Designing a minibinder against a bacterial TNase-like domain-containing protein

The target is a bacterial TNase-like domain-containing protein.

Target sequence: MKRICGIVLLWTILFSLPAWAKEPLRIIEGVVVKVVDGDTITVDSGGTKVKVRLYGIDAPETEKINRKTGVVTKPGQPYGEEAFRALAAKVSNKSVRLEVMAIDKYRRAVSMVWLGDRKINREMVADGWAWAYRKYLDRSNEYFLDDEGNARSEKRGIWQEADPEPPWEFRKRTRTSGG

Starting binder sequence: VEKEIDFDESDLTEEELDDLYDDLINNAADYDPEGEFDSNEEFVEVFEDVASRYGIDLEVKGADDEDDIDELMDEVLDYFEGSEFYDKLEDKIQ

Predicted starting complex, target first:
């Protein structure tokens, strides 16, 4: 009698929904009007400028320049400019969908950025232009670490260097060195 | 006692002001992603350093009068952001 099996299957499907998957706070759609660096963009959503930090990734730092004198005031990391260009090439002037995972204390929408079916955060890591930022990854998104591992083994982008310094360690080191 | 943010913005274009604001928030976030600065002075110094890259002598007066750094951060961000963007974003999220 297959009728009882059908009811059990329906119940099993309902209970098999991933309760551990993190849900976004909100979904926002808009056009990327600015790429700031390899992990930061601005999205225009209905006339509102949303400052977006790409969830779960950290791109190499760019050098800081006194814009009036042209003098470099802080060094960058190798591939900081390349990571910026890689993100810009993917999303500049495109319509994106933001899955806002958090709002940080700087009022940035920490988001998964989608271009159609493409998860741009994941592409930046897989292409070797950003680290998976373990400190800020929840358990359901730890697959970013596998993407980084693959980029390392194939020596993509950043991983052409033998032992590249992660940006969070670079910021910490240059903070104490500068002080 | 009121906080006072003082700088001469007359030499900057609208685009340069937007770039300055982006640099301010992103550099502060890179310094401490969770906004857990040890002191009001530490937070203000990040902003003043970023402004100096634009040739601006930014000064945040009265910062040491504030007991809660989160309130200081909100006041500084309100100055640069204006109120409307943040209010709209909060409404959309709630």
């Amino acid at each position: 009698m297959k009728r009882i099996c059908g009811i059990v299957l329906l119940w099993t499907i309902l209970f098999s929904l991933p309760a551990w998957a993190k849900e976004p706070l909100r979904i926002i759609e808009g056009v990327v009007v600015k790429v700031v660096d390899g992990d930061t963009i601005t999205v225009d959503s209905g006339g509102t400028k949303v400052k977006v930090r790409l969830y779960g990734i950290d791109a190499p730092e760019t050098e800081k320049i006194n814009r009036k004198t042209g003098v470099v005031t802080k060094p960058g990391q190798p591939y900081g400019e390349e990571a910026f260009r890689a993100l810009a090439a993917k999303v500049s002037n495109k319509s994106v969908r933001l899955e806002v995972m958090a709002i940080d204390k700087y009022r940035r929408a920490v988001s998964m950025v989608w271009l159609g079916d493409r998860k741009i955060n994941r592409e930046m890591v897989a292409d070797g232009w950003a680290w998976a930022y373990r400190k800020y990854l929840d358990r359901s998104n730890e697959y970013f670490l596998d993407d980084e591992g693959n980029a390392r083994s194939e020596k993509r982008g950043i991983w052409q260097e033998a032992d590249p310094e992660p940006p969070w360690e670079f910021r910490k080191r240059t903070r104490t060195s500068g002080g | 006692v009121e906080k006072e943010i003082d700088f001469d913005e007359s030499d900057l274009t609208e685009e340069e002001l937007d770039d300055l604001y982006d640099d301010l928030i992103n550099n502060a976030a890179d310094y401490d992603p969770e906004g857990e600065f040890d002191s009001n002075e530490e937070f203000v110094e990040v902003f003043e350093d970023v402004a100096s890259r634009y040739g601006i002598d930014l000064e945040v007066k009265g910062a040491d009068d504030e007991d809660d750094i989160d309130e200081l951060m909100d006041e500084v961000l309100d100055y640069f952001e204006g109120s409307e963007f943040y209010d709209k974003l909060e409404d959309k999220i709630q």

Every structure and outcome here is a computational prediction, not a measurement.

Trial 1. After Asp23→Glu/Ala28→Gln/Tyr31→Met, the binder is predicted to hold the target far more loosely than the starting design, which is kept. In the binder's first helix, Asp23 pairs with target Arg67, while Ala28 and Tyr31 rest against target Tyr106 and Arg175, respectively. Glutamine may crowd the space alanine fits, but the variant cannot be placed reliably enough to tell.

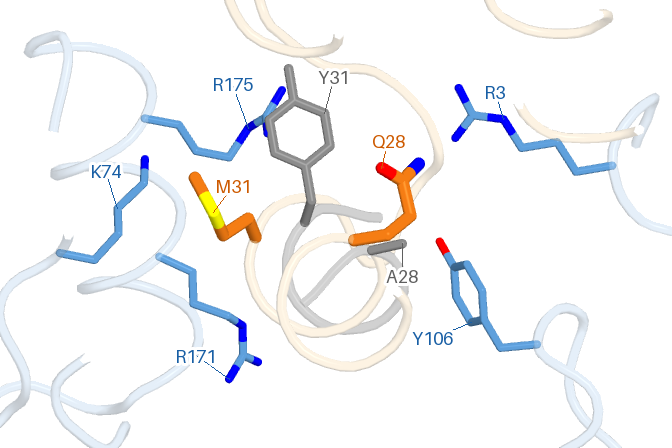
Tyr31→Met and Ala28→Gln near target Tyr106, Arg171 and Arg175, with old side chains gray, new ones orange and target residues blue. Only one of the repeated predictions is pictured each time, with dashes for its possible hydrogen bonds; only those that persist from model to model count as bonds in the text.

Trial 2. Relative to the starting design, Tyr21→Gln/Asp30→Val/Pro33→Asp makes a poorer predicted binder. Originally, binder Tyr21 leans on target Lys51, Asp30 has a backbone hydrogen bond with target Arg171, and loop residue Pro33 grazes target tyrosines. The variant's position is uncertain, so the cause remains open.

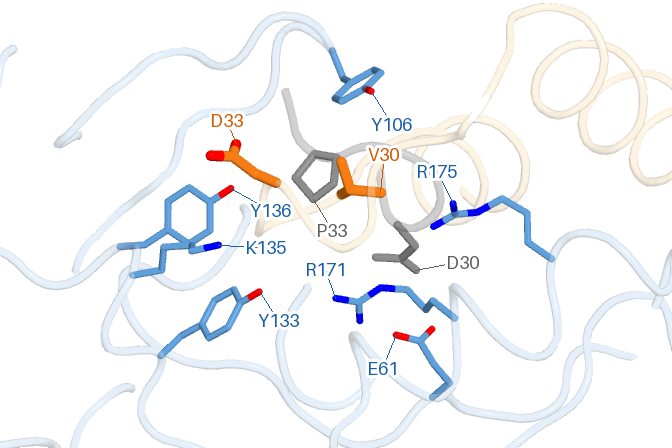
Asp30→Val and Pro33→Asp near target Glu61, Tyr136 and Arg171.

Trial 3. Asp70→Glu/Asp78→Ala/Tyr86→Asp, placed in the starting design, shifts predicted binding unfavorably. The binder's third helix loses salt bridges from position 70 to target Lys105 and from 78 to target Arg107. The new Asp86 pairs with that arginine where tyrosine lay against it, apparently without making up the loss.

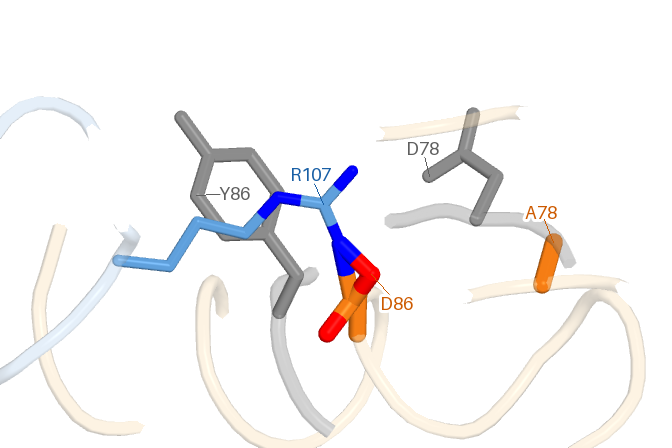
Tyr86→Asp and Asp78→Ala beside target Arg107.

Trial 4. Ile25→Leu/Asn26→Tyr/Asp78→Ala yields a far looser binder in the model. The changes reshape a side chain lying against target Lys51 and Arg108, replace a hydrogen-bond partner of Arg108 with a bulky ring, and remove an acid paired with target Arg107. Any of these could matter, and no dependable arrangement emerges.

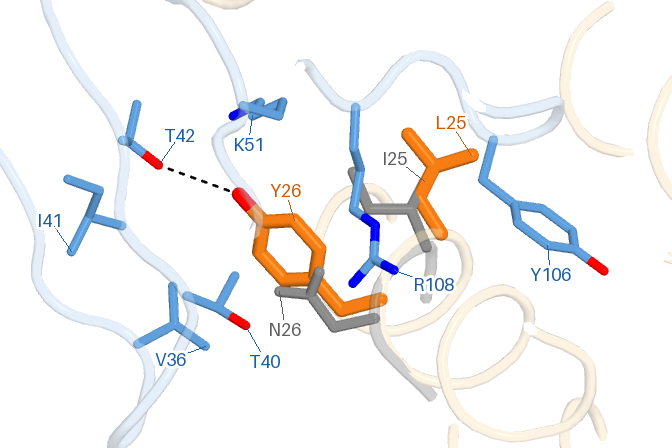
Asn26→Tyr and Ile25→Leu near target Val36, Lys51 and Arg108.

Trial 5. With Tyr54→Trp/Leu77→Arg/Phe85→Met, the modelled complex seems more loosely bound. Binder Trp54 still touches target Arg67 but lacks tyrosine's hydrogen bond, and Met85 gives up phenylalanine's contact with target Thr48, Lys49 and Val50. Binder Arg77 trades packing against target Tyr106 and Arg107 for a positive charge near the latter, which probably repels it.

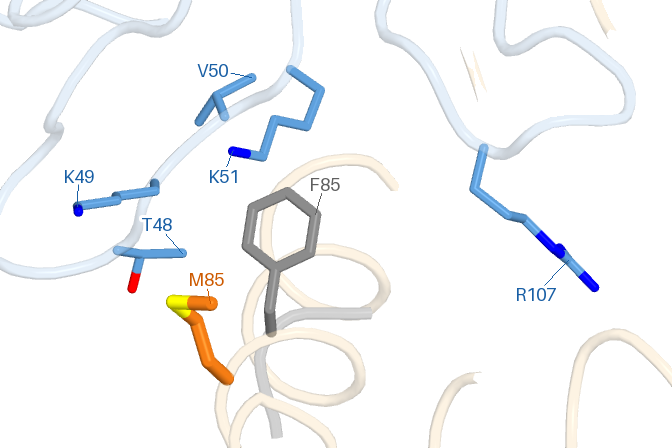
Phe85→Met near target Thr48, Lys49 and Val50.

Trial 6. Once Phe37→Gln/Glu81→Asp is introduced, the binder is expected to bind more loosely. Its loop loses the ring that lies against target Tyr106, and the shorter Asp81 scarcely reaches target Arg107, with which glutamate forms a salt bridge. The binder also shifts. Preserving a charge may not be enough when its reach changes.

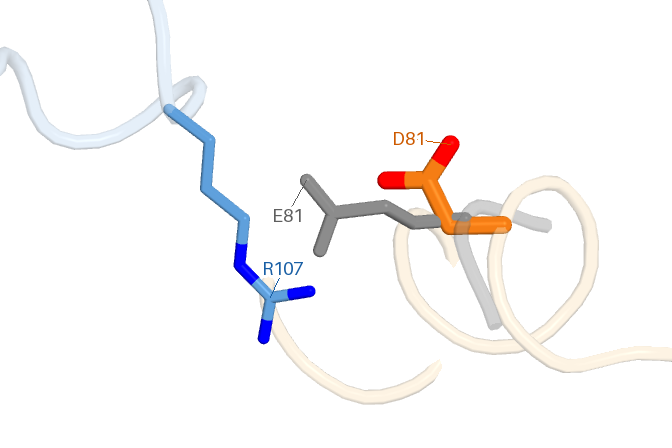
Glu81→Asp beside target Arg107.

Trial 7. After Asp18→Leu/Ile25→Met, the binder's predicted hold is far looser than that of the best design so far, still the starting one. Leucine cannot reproduce aspartate's salt bridges to target Lys34 and Lys51, and flexible methionine may fit less snugly against target Lys51 and Arg108. Without a trustworthy structure of the variant, both explanations are tentative.

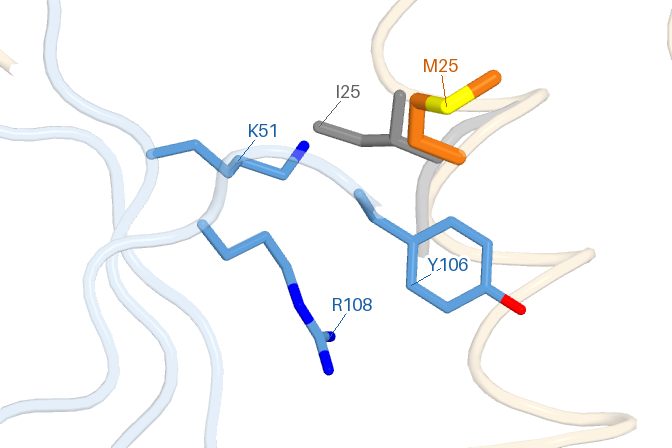
Ile25→Met near target Lys51, Tyr106 and Arg108.

Trial 8. Relative to the starting design, Asn27→Asp/Ser52→Asp makes a better predicted binder. Both original residues only brush the target. Now Asp27, in the binder's first helix, forms a salt bridge with target Lys74, and Asp52, in the second, gains a backbone hydrogen bond with target Asn66. Binder Asp23 and Asp30 also pair with target Lys64 and Lys74, respectively, suggesting that this basic loop welcomes negative charge. Both changes are carried forward.

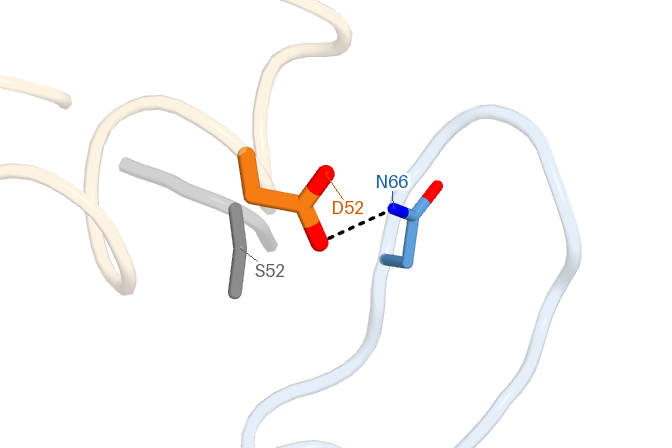
Ser52→Asp beside target Asn66.

Trial 9. Asp30→Glu/Phe80→Leu/Ser83→Ala, placed in the best design so far, shifts computed binding unfavorably. Binder Glu30 keeps the salt bridge to target Lys74 and adds one to Lys64, but the binder moves and its Asp23 loses that lysine. Binder positions 80 and 83 make no lasting target contact before or after, so any effect of theirs is presumably indirect.

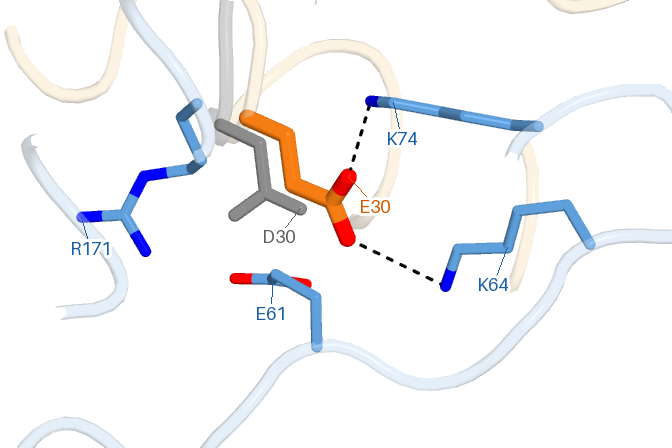
Asp30→Glu among target Glu61, Lys64, Lys74 and Arg171.

Trial 10. Asn26→Phe/Asp78→Glu/Glu81→Tyr yields a looser predicted binder. Binder Phe26 exchanges a hydrogen bond with target Arg108 for packing against target Val36, Thr40, Lys51 and Arg108. Positions 78 and 81 both lose their salt bridges to target Arg107, and as the binder shifts, its Asp18 parts from target Lys34 and Lys51. The added packing seems not to repay the lost charge pairs.

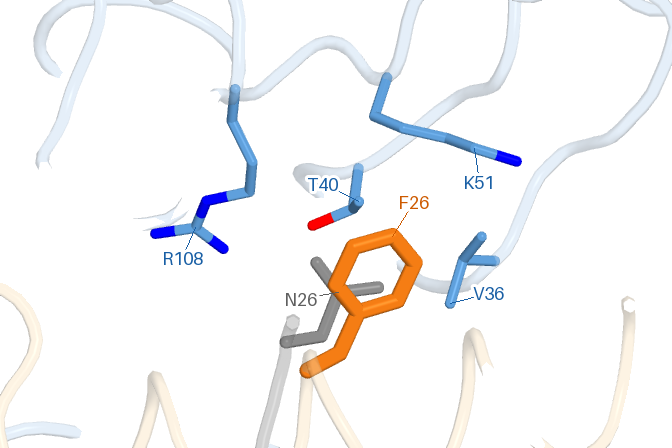
Asn26→Phe among target Val36, Thr40, Lys51 and Arg108.

Trial 11. With Ile25→Val/Asp30→Glu, the modelled complex seems about as tightly bound as the best design so far. The smaller Val25 stays against target Lys51 and Arg108 but loses target Tyr106, while position 30 switches its salt bridge from target Lys74 to Lys64. Gains and losses may cancel, and neither change is kept.

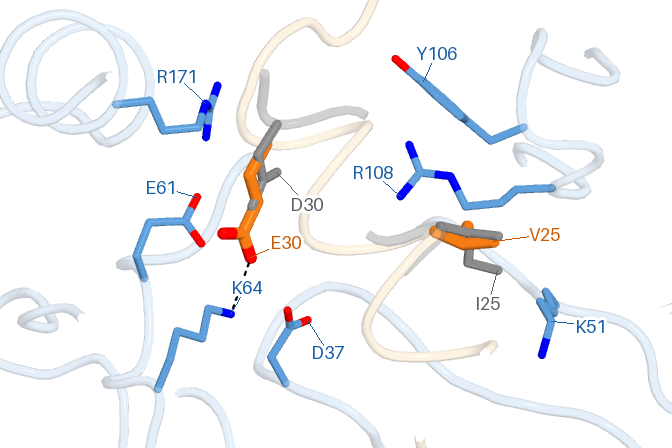
Asp30→Glu and Ile25→Val near target Lys51, Lys64, Tyr106 and Arg108.

Trial 12. Once Asp23→Ala/Tyr31→Trp/Pro33→Leu is introduced, the binder is predicted to bind more loosely. Binder Trp31 preserves tyrosine's contacts with target Arg175, and Leu33 settles against target Tyr136. However, Ala23 cannot pair with target Lys64, and in the shifted complex binder Asp27 loses its bridge to target Lys74. These losses plausibly outweigh the new packing.

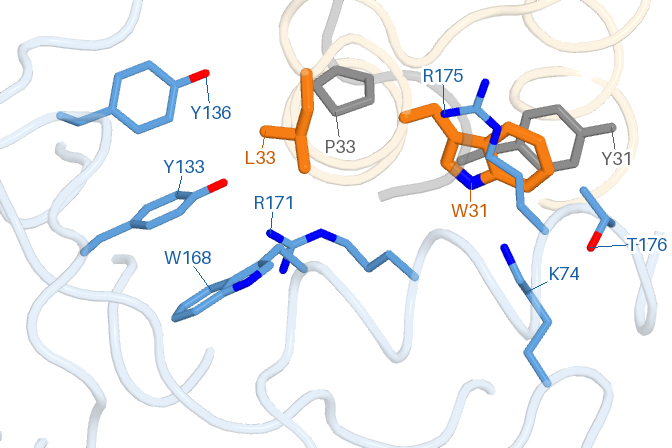
Pro33→Leu and Tyr31→Trp near target Tyr136, Arg171 and Arg175.

Trial 13. After Tyr21→Phe/Ala28→Gly/Tyr31→Ser, the binder is expected to hold on far more loosely than the best design so far. Binder Phe21 still meets target Lys51. Gly28 and Ser31 keep their backbone hydrogen bonds to target Tyr106 and Arg175 but no longer nestle against them. Backbone bonding alone appears insufficient here, and glycine may also destabilize the helix.

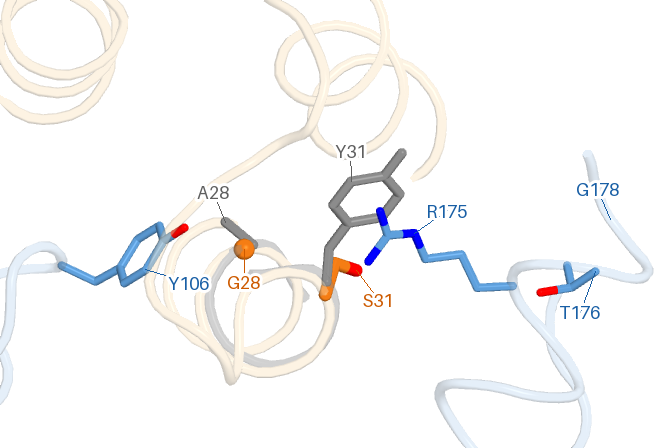
Tyr31→Ser and Ala28→Gly near target Tyr106 and Arg175.

Trial 14. Relative to the best design so far, Asp30→Glu/Asn40→Pro/Ile69→Val makes a better predicted binder. Binder Glu30 pairs with target Lys64 instead of Lys74, binder Asp27 joins it there, and binder Asn26 moves its hydrogen bond from target Arg108 to Asp37. Positions 40 and 69, in the binder's second and third helices, have no stable target contact either way. Since Asp30→Glu also appears in trials 9 and 11 without a gain, it cannot take sole credit. All three changes are carried forward.

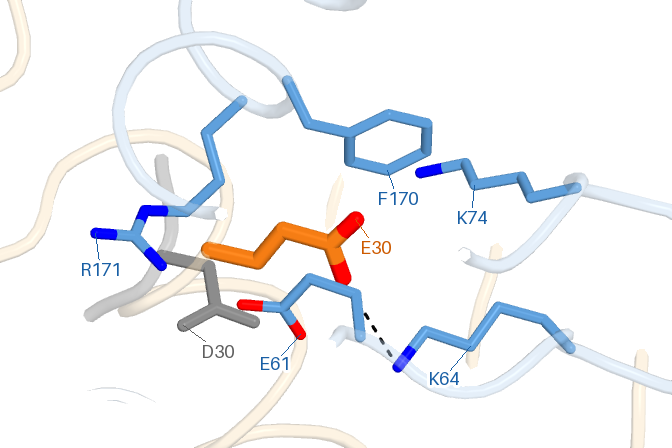
Asp30→Glu near target Glu61, Lys64, Phe170 and Arg171.

Trial 15. Glu9→Val/Ile25→Val/Pro33→Glu, placed in the best design so far, shifts predicted binding unfavorably. Binder Glu33 turns a glancing contact with target Arg171 into a salt bridge, Val25 trades target Tyr106 for Lys51, and position 9 stays out of the interface. Salt bridges from binder Asp18 to target Lys51 and binder Asp27 to target Lys64 disappear. These mixed contacts single out no cause.

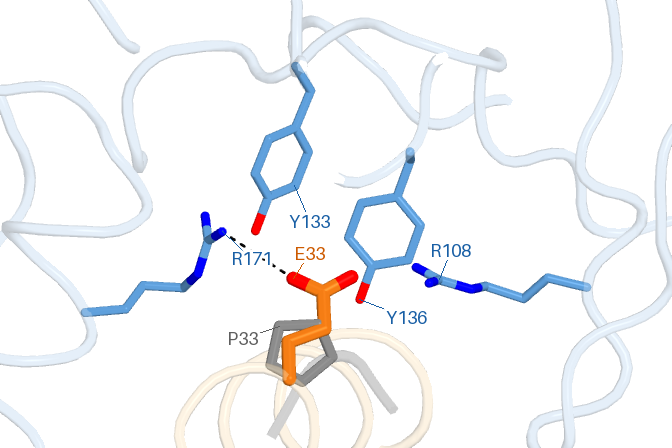
Pro33→Glu near target Tyr133, Tyr136 and Arg171.

Trial 16. Glu34→Arg/Gly35→His yields a far looser binder in the prediction. Binder Arg34 still lies against target Tyr136, but its hydrogen bond moves from that residue to the backbone of target Lys135. His35, like glycine, only skims target Lys105 and Tyr106. The contacts hardly explain so large a drop; positive charge near lysines, or strain in a loop deprived of glycine, might.

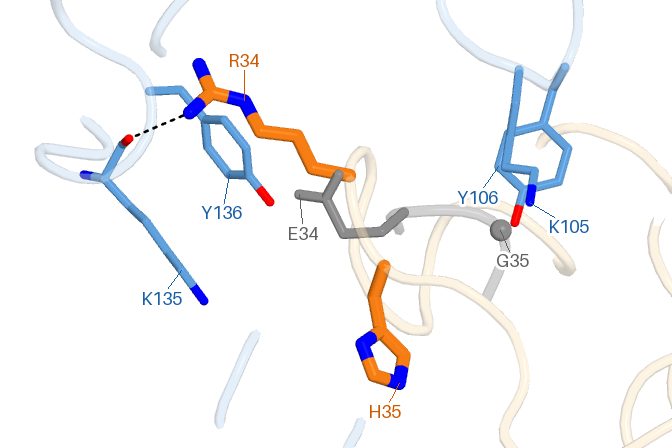
Glu34→Arg and Gly35→His near target Lys105, Tyr106, Lys135 and Tyr136.

Trial 17. With Ile25→Val/Asp32→Leu, the modelled complex seems far more loosely bound. Binder Val25 retains isoleucine's partners, target Tyr106 and Arg108. Leu32 touches target Lys105 and Tyr106 but loses aspartate's salt bridge to target Arg175 and its backbone hydrogen bond to Tyr106, and the binder shifts. Losing the loop's acid is the likelier cause, although it is not tested alone.

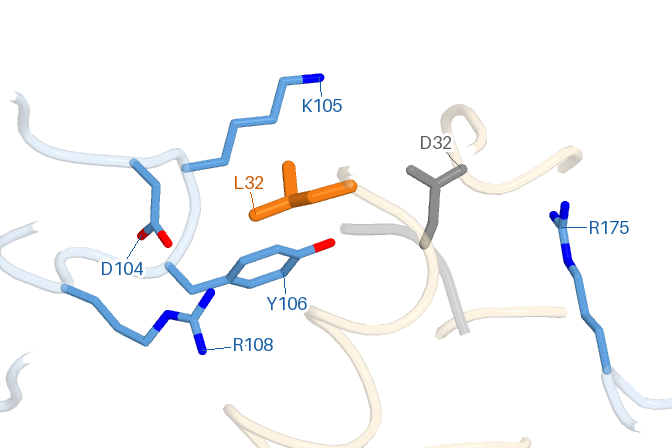
Asp32→Leu near target Lys105, Tyr106 and Arg175.

Trial 18. Once Pro33→Glu/Pro40→Val is introduced, the binder is predicted to bind about as before. Where proline makes only light contact, Glu33 hydrogen-bonds to target Tyr133 and pairs with target Arg171, but also approaches the like-charged target Asp58. Position 40 remains outside the interface. The binder shifts and its Asp27 leaves target Lys64, perhaps offsetting the gains. Neither change is kept.

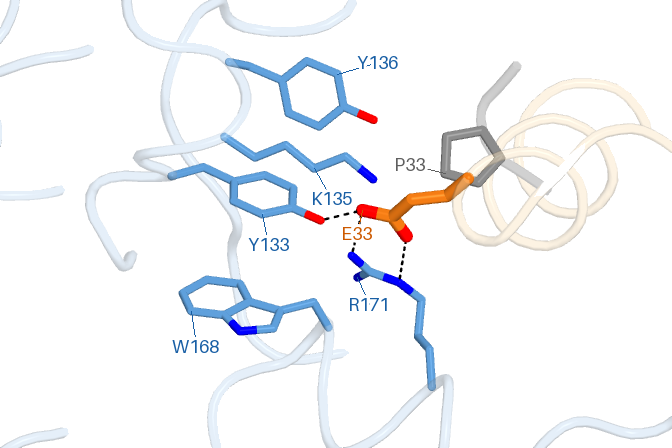
Pro33→Glu near target Tyr133, Lys135 and Arg171.

The best design overall comes from trial 14. It carries Asn27→Asp/Asp30→Glu/Asn40→Pro/Ser52→Asp/Ile69→Val and is predicted to bind far better than the starting design, with a confidently modelled interface.

Final binder sequence: VEKEIDFDESDLTEEELDDLYDDLINDAAEYDPEGEFDSPEEFVEVFEDVADRYGIDLEVKGADDEDDVDELMDEVLDYFEGSEFYDKLEDKIQ

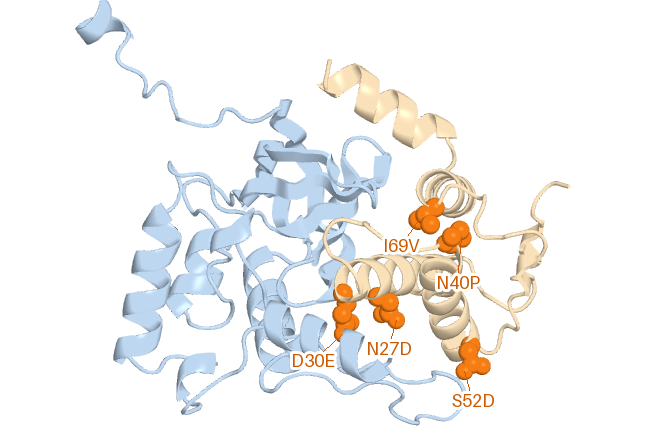
The whole final complex, with the target pale blue, the binder pale orange and side chains that differ from the start as orange spheres.

For this target, the predictions favor acidic side chains that reach its lysines and arginines. In the binder's first helix, Asp18, Asp19 and Asp22 face the target patch of Lys34, Lys51 and Arg67, while binder Asp27 and Glu30 share target Lys64. Binder Asp52 meets the same target loop at Asn66. Further acids pair binder position 32 with target Arg175, positions 36 and 70 with target Lys105, and positions 74 and 78 with target Arg107. Length seems to matter too, since swapping one acid for the other can cost a salt bridge.

Between these charges, the predictions favor close packing: binder Ile25, Ala28, Ala29, Phe37, Met73 and Leu77 around target Tyr106, and aromatic rings at binder positions 31, 54 and 85 against target Arg175, Arg67 and Thr48, respectively.

They argue against replacing interface acids with nonpolar residues, putting arginine at binder position 34 or 77, placing a large ring at 26, enlarging or shrinking Ala28, and trimming Tyr31. Because every trial combines changes, each of these single-position preferences remains an inference.